The binder covered a mostly helical surface of a YlbF family regulator from Halanaerobium, where aromatic and aliphatic side chains lay among glutamines and acidic residues, with an arginine projecting from a loop.

Target sequence: MSKISEKAQELGQLLINSEEYLKMEKAEESLENDEKAVEMLNNFEEKQQEFANDRSNQELRTELQSLQKEMLKNDKINNYFQTQQQFGKLMDTINHEISHILNPDQGCCSSDEGCCS

Starting binder, a nanobody (VHH): QVQLQESGGGLVQPGGSLRLSCAASGLTGRIDDMGWFRQAPGKEREFVAMIDAGYGKADYADSVKGRFTISRDNGKNTVYLQMDSLKPEDTAVYYCAALVRFLRRRGGSFSGWSWGQGTQVTVSS

The predicted pose of the binder on its target:
Amino acid sequence: MSKISEKAQELGQLLINSEEYLKMEKAEESLENDEKAVEMLNNFEEKQQEFANDRSNQELRTELQSLQKEMLKNDKINNYFQTQQQFGKLMDTINHEISHILNPDQGCCSSDEGCCS
Amino acid sequence: QVQLQESGGGLVQPGGSLRLSCAASGLTGRIDDMGWFRQAPGKEREFVAMIDAGYGKADYADSVKGRFTISRDNGKNTVYLQMDSLKPEDTAVYYCAALVRFLRRRGGSFSGWSWGQGTQVTVSS
């Protein structure tokens, strides 16, 4: 048990030093220093919370879609989400490697549709 | 963003059943909510069902309560919609939706919605 935990910590250190993580960290810092970008994201979150309490409200859904379109035009927000996606792909790779070992006869995706690669 | 792929749509008689699936891939953050919306010809897209990631709290539009059941396999990042006792008014393109949440290092989170391409469900004699 402590050996598995020790290896997990070693992997975590490799992850926080990865190019993907460092790019994500820099993108987040740049975003957090942009007051207008953060306000747009906070406004989206507020509307999302209203929508979560009234999911049949078409006006709220339309407002959220419009807010999201405007947010994605912002370069810092867009870059933030892109670096998140790149780090997510690295995490997918790690998960696939572990899953392959645990299920060696073609469980690389948890679906019946075959391997993801 | 997160890619969502629907499957399971088709043609069924009134009173019949279908099961929709939606799998998420390309995850960069945590998926909080996953669910379904639908759009019938000539109408606006409407809420059908939503389920959160944690304890599986499900929420349904009044028009489908008791007939539809949403469920989720967090290990596969997949949501399912079991549709029973189907009616002609259930005919629509069904869209998968997911709320993706990104944790902020300074606390709180940012989020965004992702949508699938839709799958056609037709309920007709």

All structures and binding effects described here were predicted by calculation, not measured. Numbering is sequential along each chain and follows no antibody scheme.

Initially, the binder's third complementarity-determining region (CDR3) lay across target Phe44, Gln48, Phe51, Tyr80 and Phe81, pairing its arginines with nearby target glutamates. CDR1 sat near target Gln85, while the framework met target Arg55 and Arg61. Each round made one or more substitutions in the running best, beginning with this nanobody.

## Round 1

Gly26Asn replaced a CDR1 glycine that only grazed target Asp92. The calculation disfavored it. The asparagine brushed target Gln85, Lys89 and Asp92, perhaps sacrificing glycine's backbone freedom without a firm contact in return.

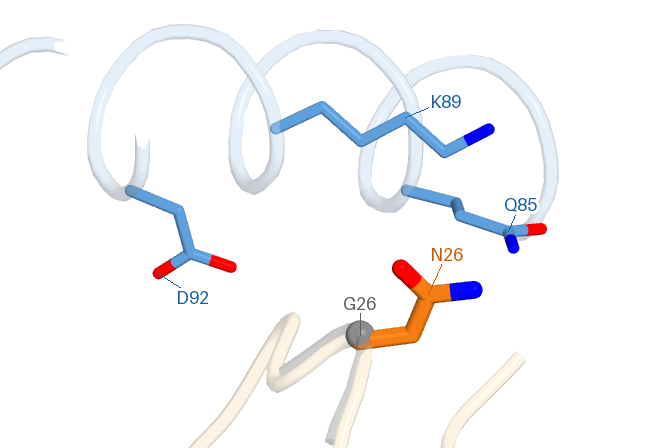
Gly26Asn, with the old residue in gray, the new in orange, and target Gln85, Lys89 and Asp92 in blue. Here and below, any dashes link polar atoms that lie close in one sampled model; the discussion ignores those that don't recur across predictions.

## Round 2

Gly26Tyr/Leu27Asn/Arg105Asn/Trp113Tyr changed two CDR1 residues lightly touching target Asp92, and two in CDR3. Binder Arg105 had formed a salt bridge with target Glu25, while binder Trp113 had rested against target Phe44, Gln48 and Phe51. The combination was disfavored and yielded no reliable pose. Losing the charge pair and the large indole ring may have mattered, but neither effect was isolated.

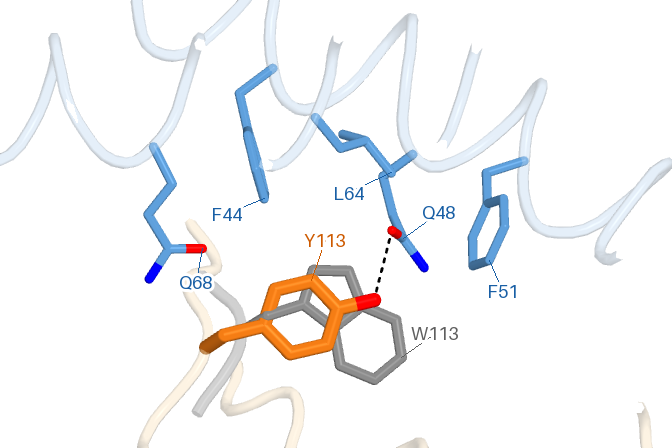
Trp113Tyr beside target Phe44, Gln48, Phe51, Leu64 and Gln68.

## Round 3

Ser111Tyr enlarged a CDR3 serine that hydrogen-bonded to target Glu45. This variant was disfavored relative to the starting nanobody. Its placement was uncertain, although a bulky ring would plausibly disturb a short polar contact.

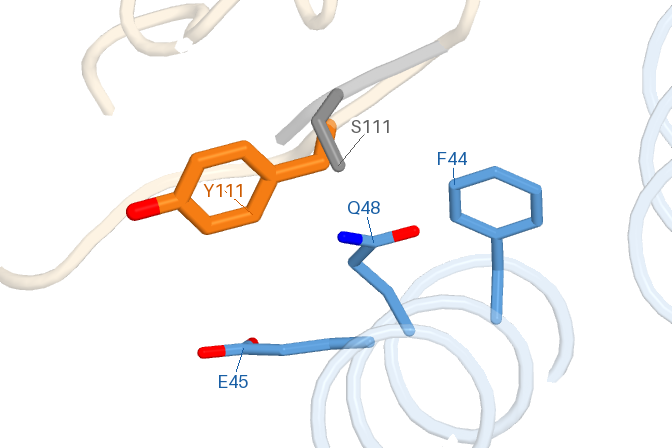
Ser111Tyr with target Phe44, Glu45 and Gln48.

## Round 4

Gly29Ser altered a CDR1 residue with no persistent target contact. The calculation strongly disfavored it, leaving the starting nanobody as the running best. No dependable pose emerged, and the contacts offered no explanation.

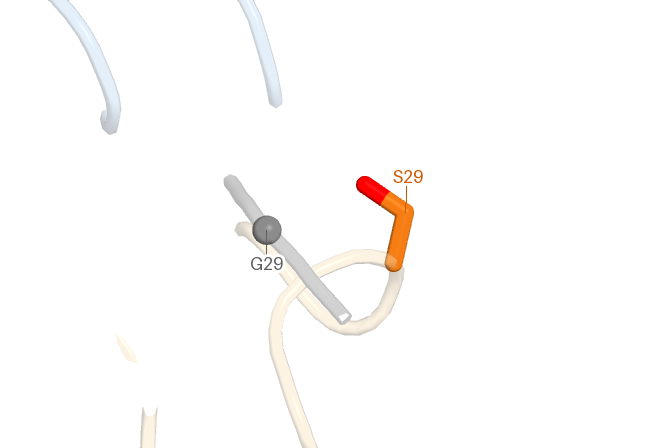
Gly29Ser laid onto the earlier design's pose, with no target residue near enough to draw.

## Round 5

Asp33Glu lengthened the CDR1 side chain that formed a salt bridge with target Arg55. It was favored by the calculation and became the running best. The bridge persisted, while binder Phe110 traded packing against target Leu31 for Ile77 and Phe81, among other adjustments. The extra methylene may have preserved the charge pair while letting CDR3 settle differently.

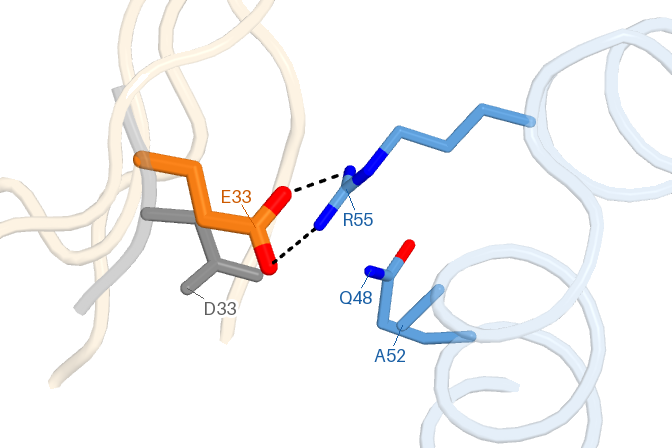
Asp33Glu near target Gln48, Ala52 and Arg55.

## Round 6

Gly29Ser was tried again, now alongside binder Glu33, with the glycine still lacking a stable target contact. The calculation was essentially indifferent, and the serine was not kept. It grazed target Asp92 in a shifted pose, where binder Leu103 gained contacts with target Met24 and Gln84 as others lapsed. The contrast with round 4 suggested that its effect depended on the surrounding sequence.

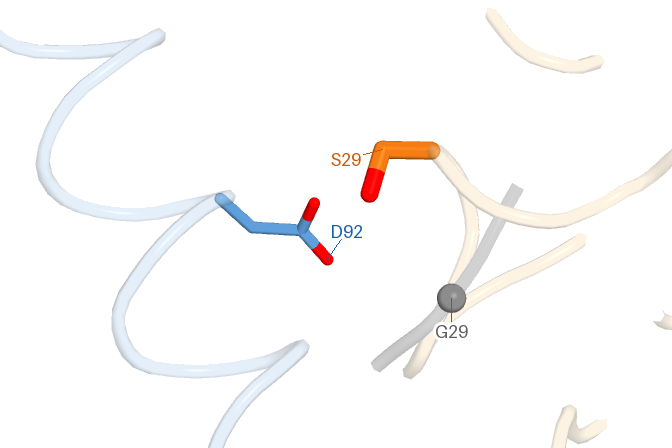
Gly29Ser and target Asp92, with the old binder laid onto the new pose.

## Round 7

Gly29Ser/Val100Ile/Phe102Tyr/Gly108Ser combined that serine with three CDR3 substitutions. Of the original residues, only Phe102 had consistently touched the target, at Phe81 and Gln84. The calculation favored the set, and all four were carried forward.

Binder Tyr102 added packing against target Tyr80, the serine at 29 skimmed target Asp92, and the other two formed no lasting contact. Tyrosine may suit this mixed aromatic and polar patch, but it could not be credited alone: phenylalanine had also reached target Tyr80 in round 6.

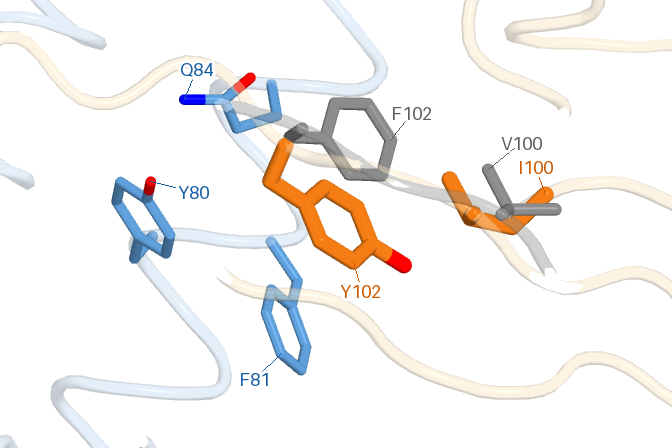
Phe102Tyr and Val100Ile with target Tyr80, Phe81 and Gln84.

## Round 8

Tyr102Asp/Phe110Leu/Ser111Arg/Gly112Asn reworked CDR3. The two aromatic residues had together covered target Leu31, Leu41, Tyr80, Phe81 and Gln84; the serine had hydrogen-bonded to target Glu45, and the glycine had brushed target Phe44 and Gln68. The set was heavily disfavored, and the binder could not be placed reliably. Removing both rings and introducing a charge against hydrophobic surface probably contributed.

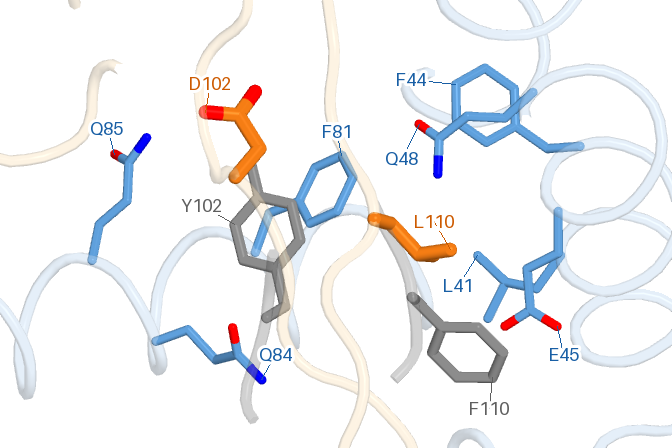
Phe110Leu and Tyr102Asp amid target residues including Leu41, Phe44, Phe81 and Gln84.

## Round 9

Arg30Met exchanged a CDR1 arginine that had no consistent partner on the target. Favored by the calculation, this variant became the running best. The methionine packed against target Gln84, and binder Leu27 gained a backbone hydrogen bond with target Asp92. A flexible, uncharged side chain probably lay against this helix more readily than a strongly solvated arginine.

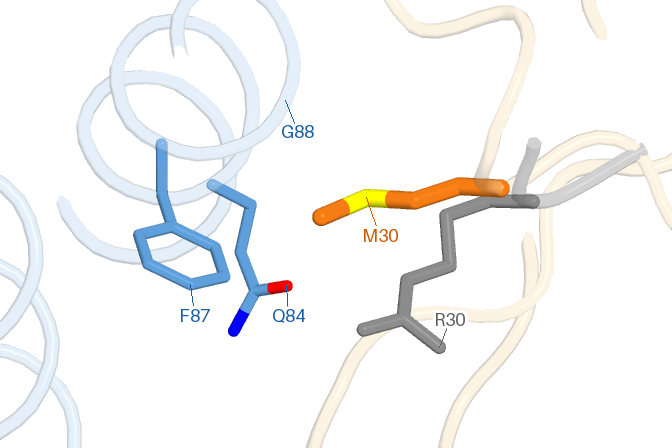
Arg30Met beside target Gln84, Phe87 and Gly88.

## Round 10

Phe110Ile replaced the CDR3 ring nestled against target Leu31, Leu41 and Tyr80. The calculation disfavored the change. Isoleucine retained target Leu41 and Tyr80 and reached Phe81, but lost Leu31. The smaller, branched side chain presumably filled this hydrophobic patch less completely.

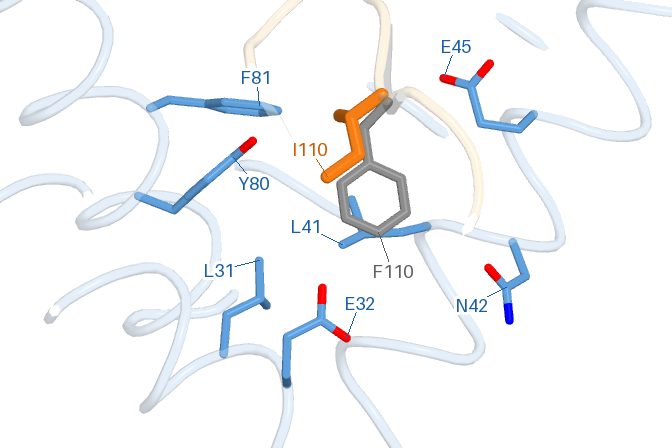
Phe110Ile among target residues including Leu31, Leu41, Tyr80 and Phe81.

## Round 11

Ser111Tyr was repeated in the running best, where the serine held target Glu45 through backbone and side-chain hydrogen bonds. As before, it was disfavored. Tyrosine packed against target Phe44 and Glu45, but those bonds disappeared, as did the salt bridge from binder Arg101 to that glutamate. Added packing apparently did not repay the loss of this polar network.

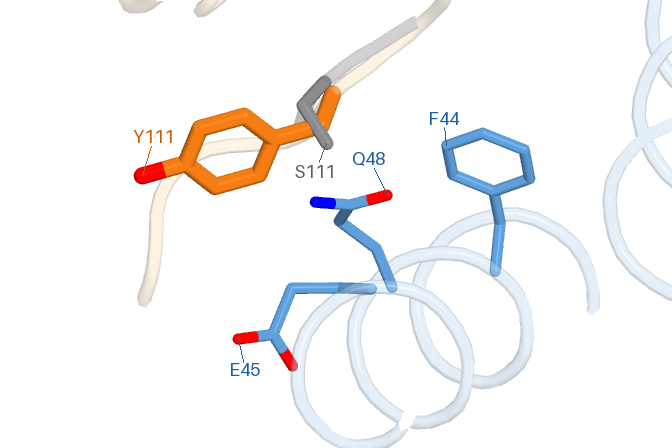
Ser111Tyr next to target Phe44, Glu45 and Gln48.

## Round 12

Trp113Ile changed the CDR3 residue that packed against target Gln48 and Phe51 and hydrogen-bonded with target Gln48 and Gln68. It was disfavored by a wide margin. Isoleucine scarcely reached target Gln68, the pose shifted, and the salt bridges from binder Asp59 to target Arg55 and from binder Arg101 to target Glu45 were lost. The indole, offering both a broad face and a hydrogen-bond donor, likely anchored the loop.

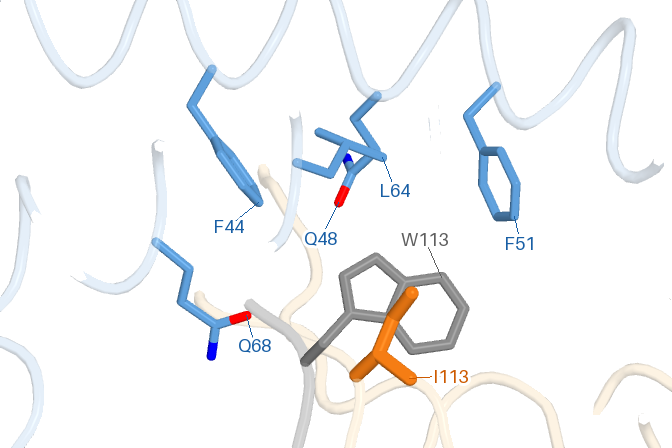
Trp113Ile with target Phe44, Gln48, Phe51, Leu64 and Gln68.

## Round 13

Thr28Tyr/Ser29Tyr/Arg104Tyr/Phe110Gly spanned two loops. The threonine and serine had hydrogen-bonded with target Asp92, the arginine had paired with target Glu32, and the phenylalanine had covered target Leu31, Leu41 and Tyr80. The calculation strongly disfavored the combination and gave no trustworthy pose. Removing the ring was a plausible cost, given round 10, but the other substitutions could also have contributed.

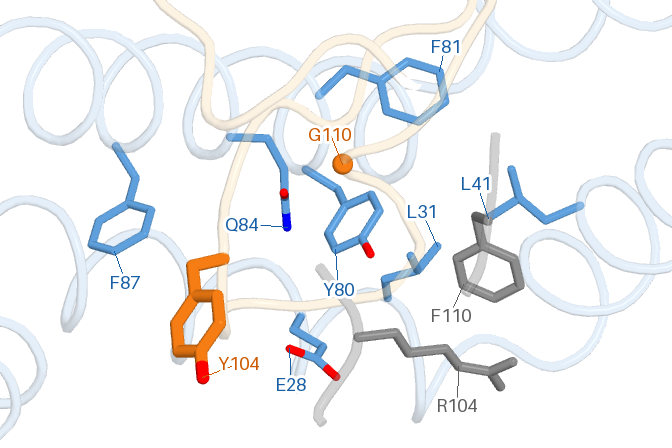
Arg104Tyr and Phe110Gly laid onto the earlier design's pose, near target residues including Glu28, Leu31, Leu41 and Tyr80.

## Round 14

Gly112Leu added a side chain where CDR3 had only skirted target Phe44 and Gln68. The result was disfavored. Leucine packed against both and against target Phe81, but binder Gln1, Asp59 and Leu99 lost contacts with target Gln85, Arg55 and Gln48, respectively. Accommodating the bulk may have cost more elsewhere than it gained locally.

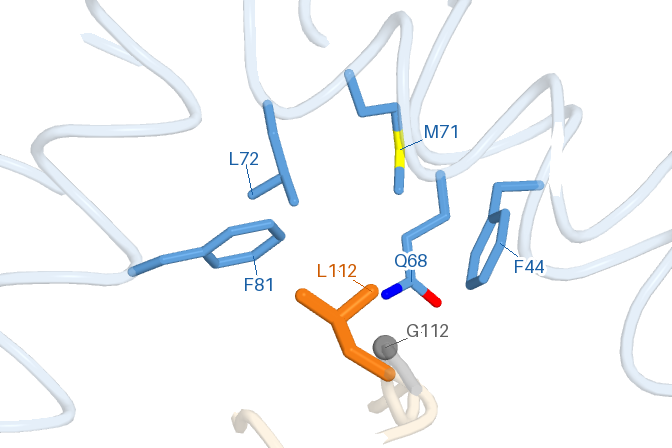
Gly112Leu near target Phe44, Gln68, Met71, Leu72 and Phe81.

## Round 15

Leu27Trp/Thr28Met/Leu99Asp/Ser109Gly altered two CDR1 residues hydrogen-bonded with target Asp92, a CDR3 leucine resting on target Gln48, and a serine in slight contact with target Glu45. This variant was sharply disfavored, and its pose remained unresolved. A partly buried charge at binder position 99 or crowding in CDR1 could have been responsible.

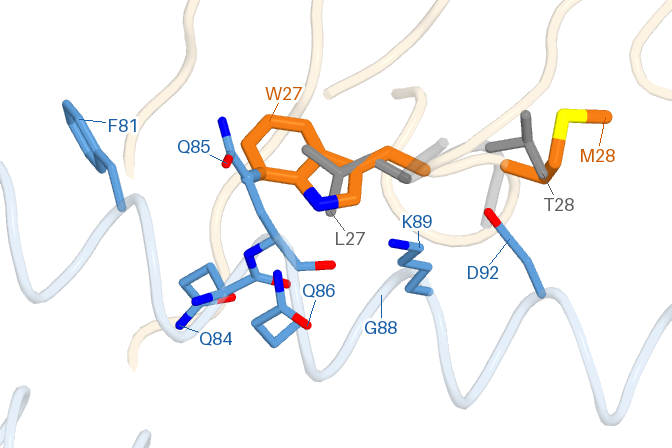
Leu27Trp and Thr28Met alongside target residues including Gln85, Gly88, Lys89 and Asp92.

## The final design and the target's preferences

The best design overall came from round 9 and carried Gly29Ser/Arg30Met/Asp33Glu/Val100Ile/Phe102Tyr/Gly108Ser. The calculation strongly favored it over the start, and its interface was predicted with moderate confidence.

Final sequence: QVQLQESGGGLVQPGGSLRLSCAASGLTSMIDEMGWFRQAPGKEREFVAMIDAGYGKADYADSVKGRFTISRDNGKNTVYLQMDSLKPEDTAVYYCAALIRYLRRRGSSFSGWSWGQGTQVTVSS

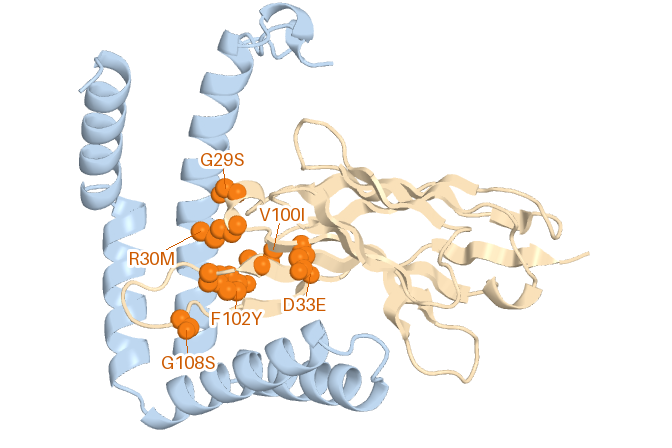
The final complex, with the target pale blue, the binder pale orange and side chains that differ from the start as orange spheres.

The predictions favored a binder with large aromatic residues in CDR3: Trp113 against target Gln48 and Phe51, and Phe110 against target Leu31, Leu41 and Tyr80. Binder Tyr102 extended this packing, although it was supported only as part of a group. Target Glu45 was best served by a small hydrogen-bonding residue at binder position 111, and CDR3 arginines complemented the target's glutamates. In CDR1, single substitutions supported glutamate at 33, facing target Arg55, and methionine at 30, against target Gln84; binder residues 27 to 29 supplied hydrogen bonds to target Asp92.

The predictions disfavored isoleucine in place of the rings at binder positions 110 and 113, bulky residues at 111 and 112, and asparagine at 26. At 111 and 112, new packing that came at the expense of established salt bridges and hydrogen bonds was predicted to be a poor trade.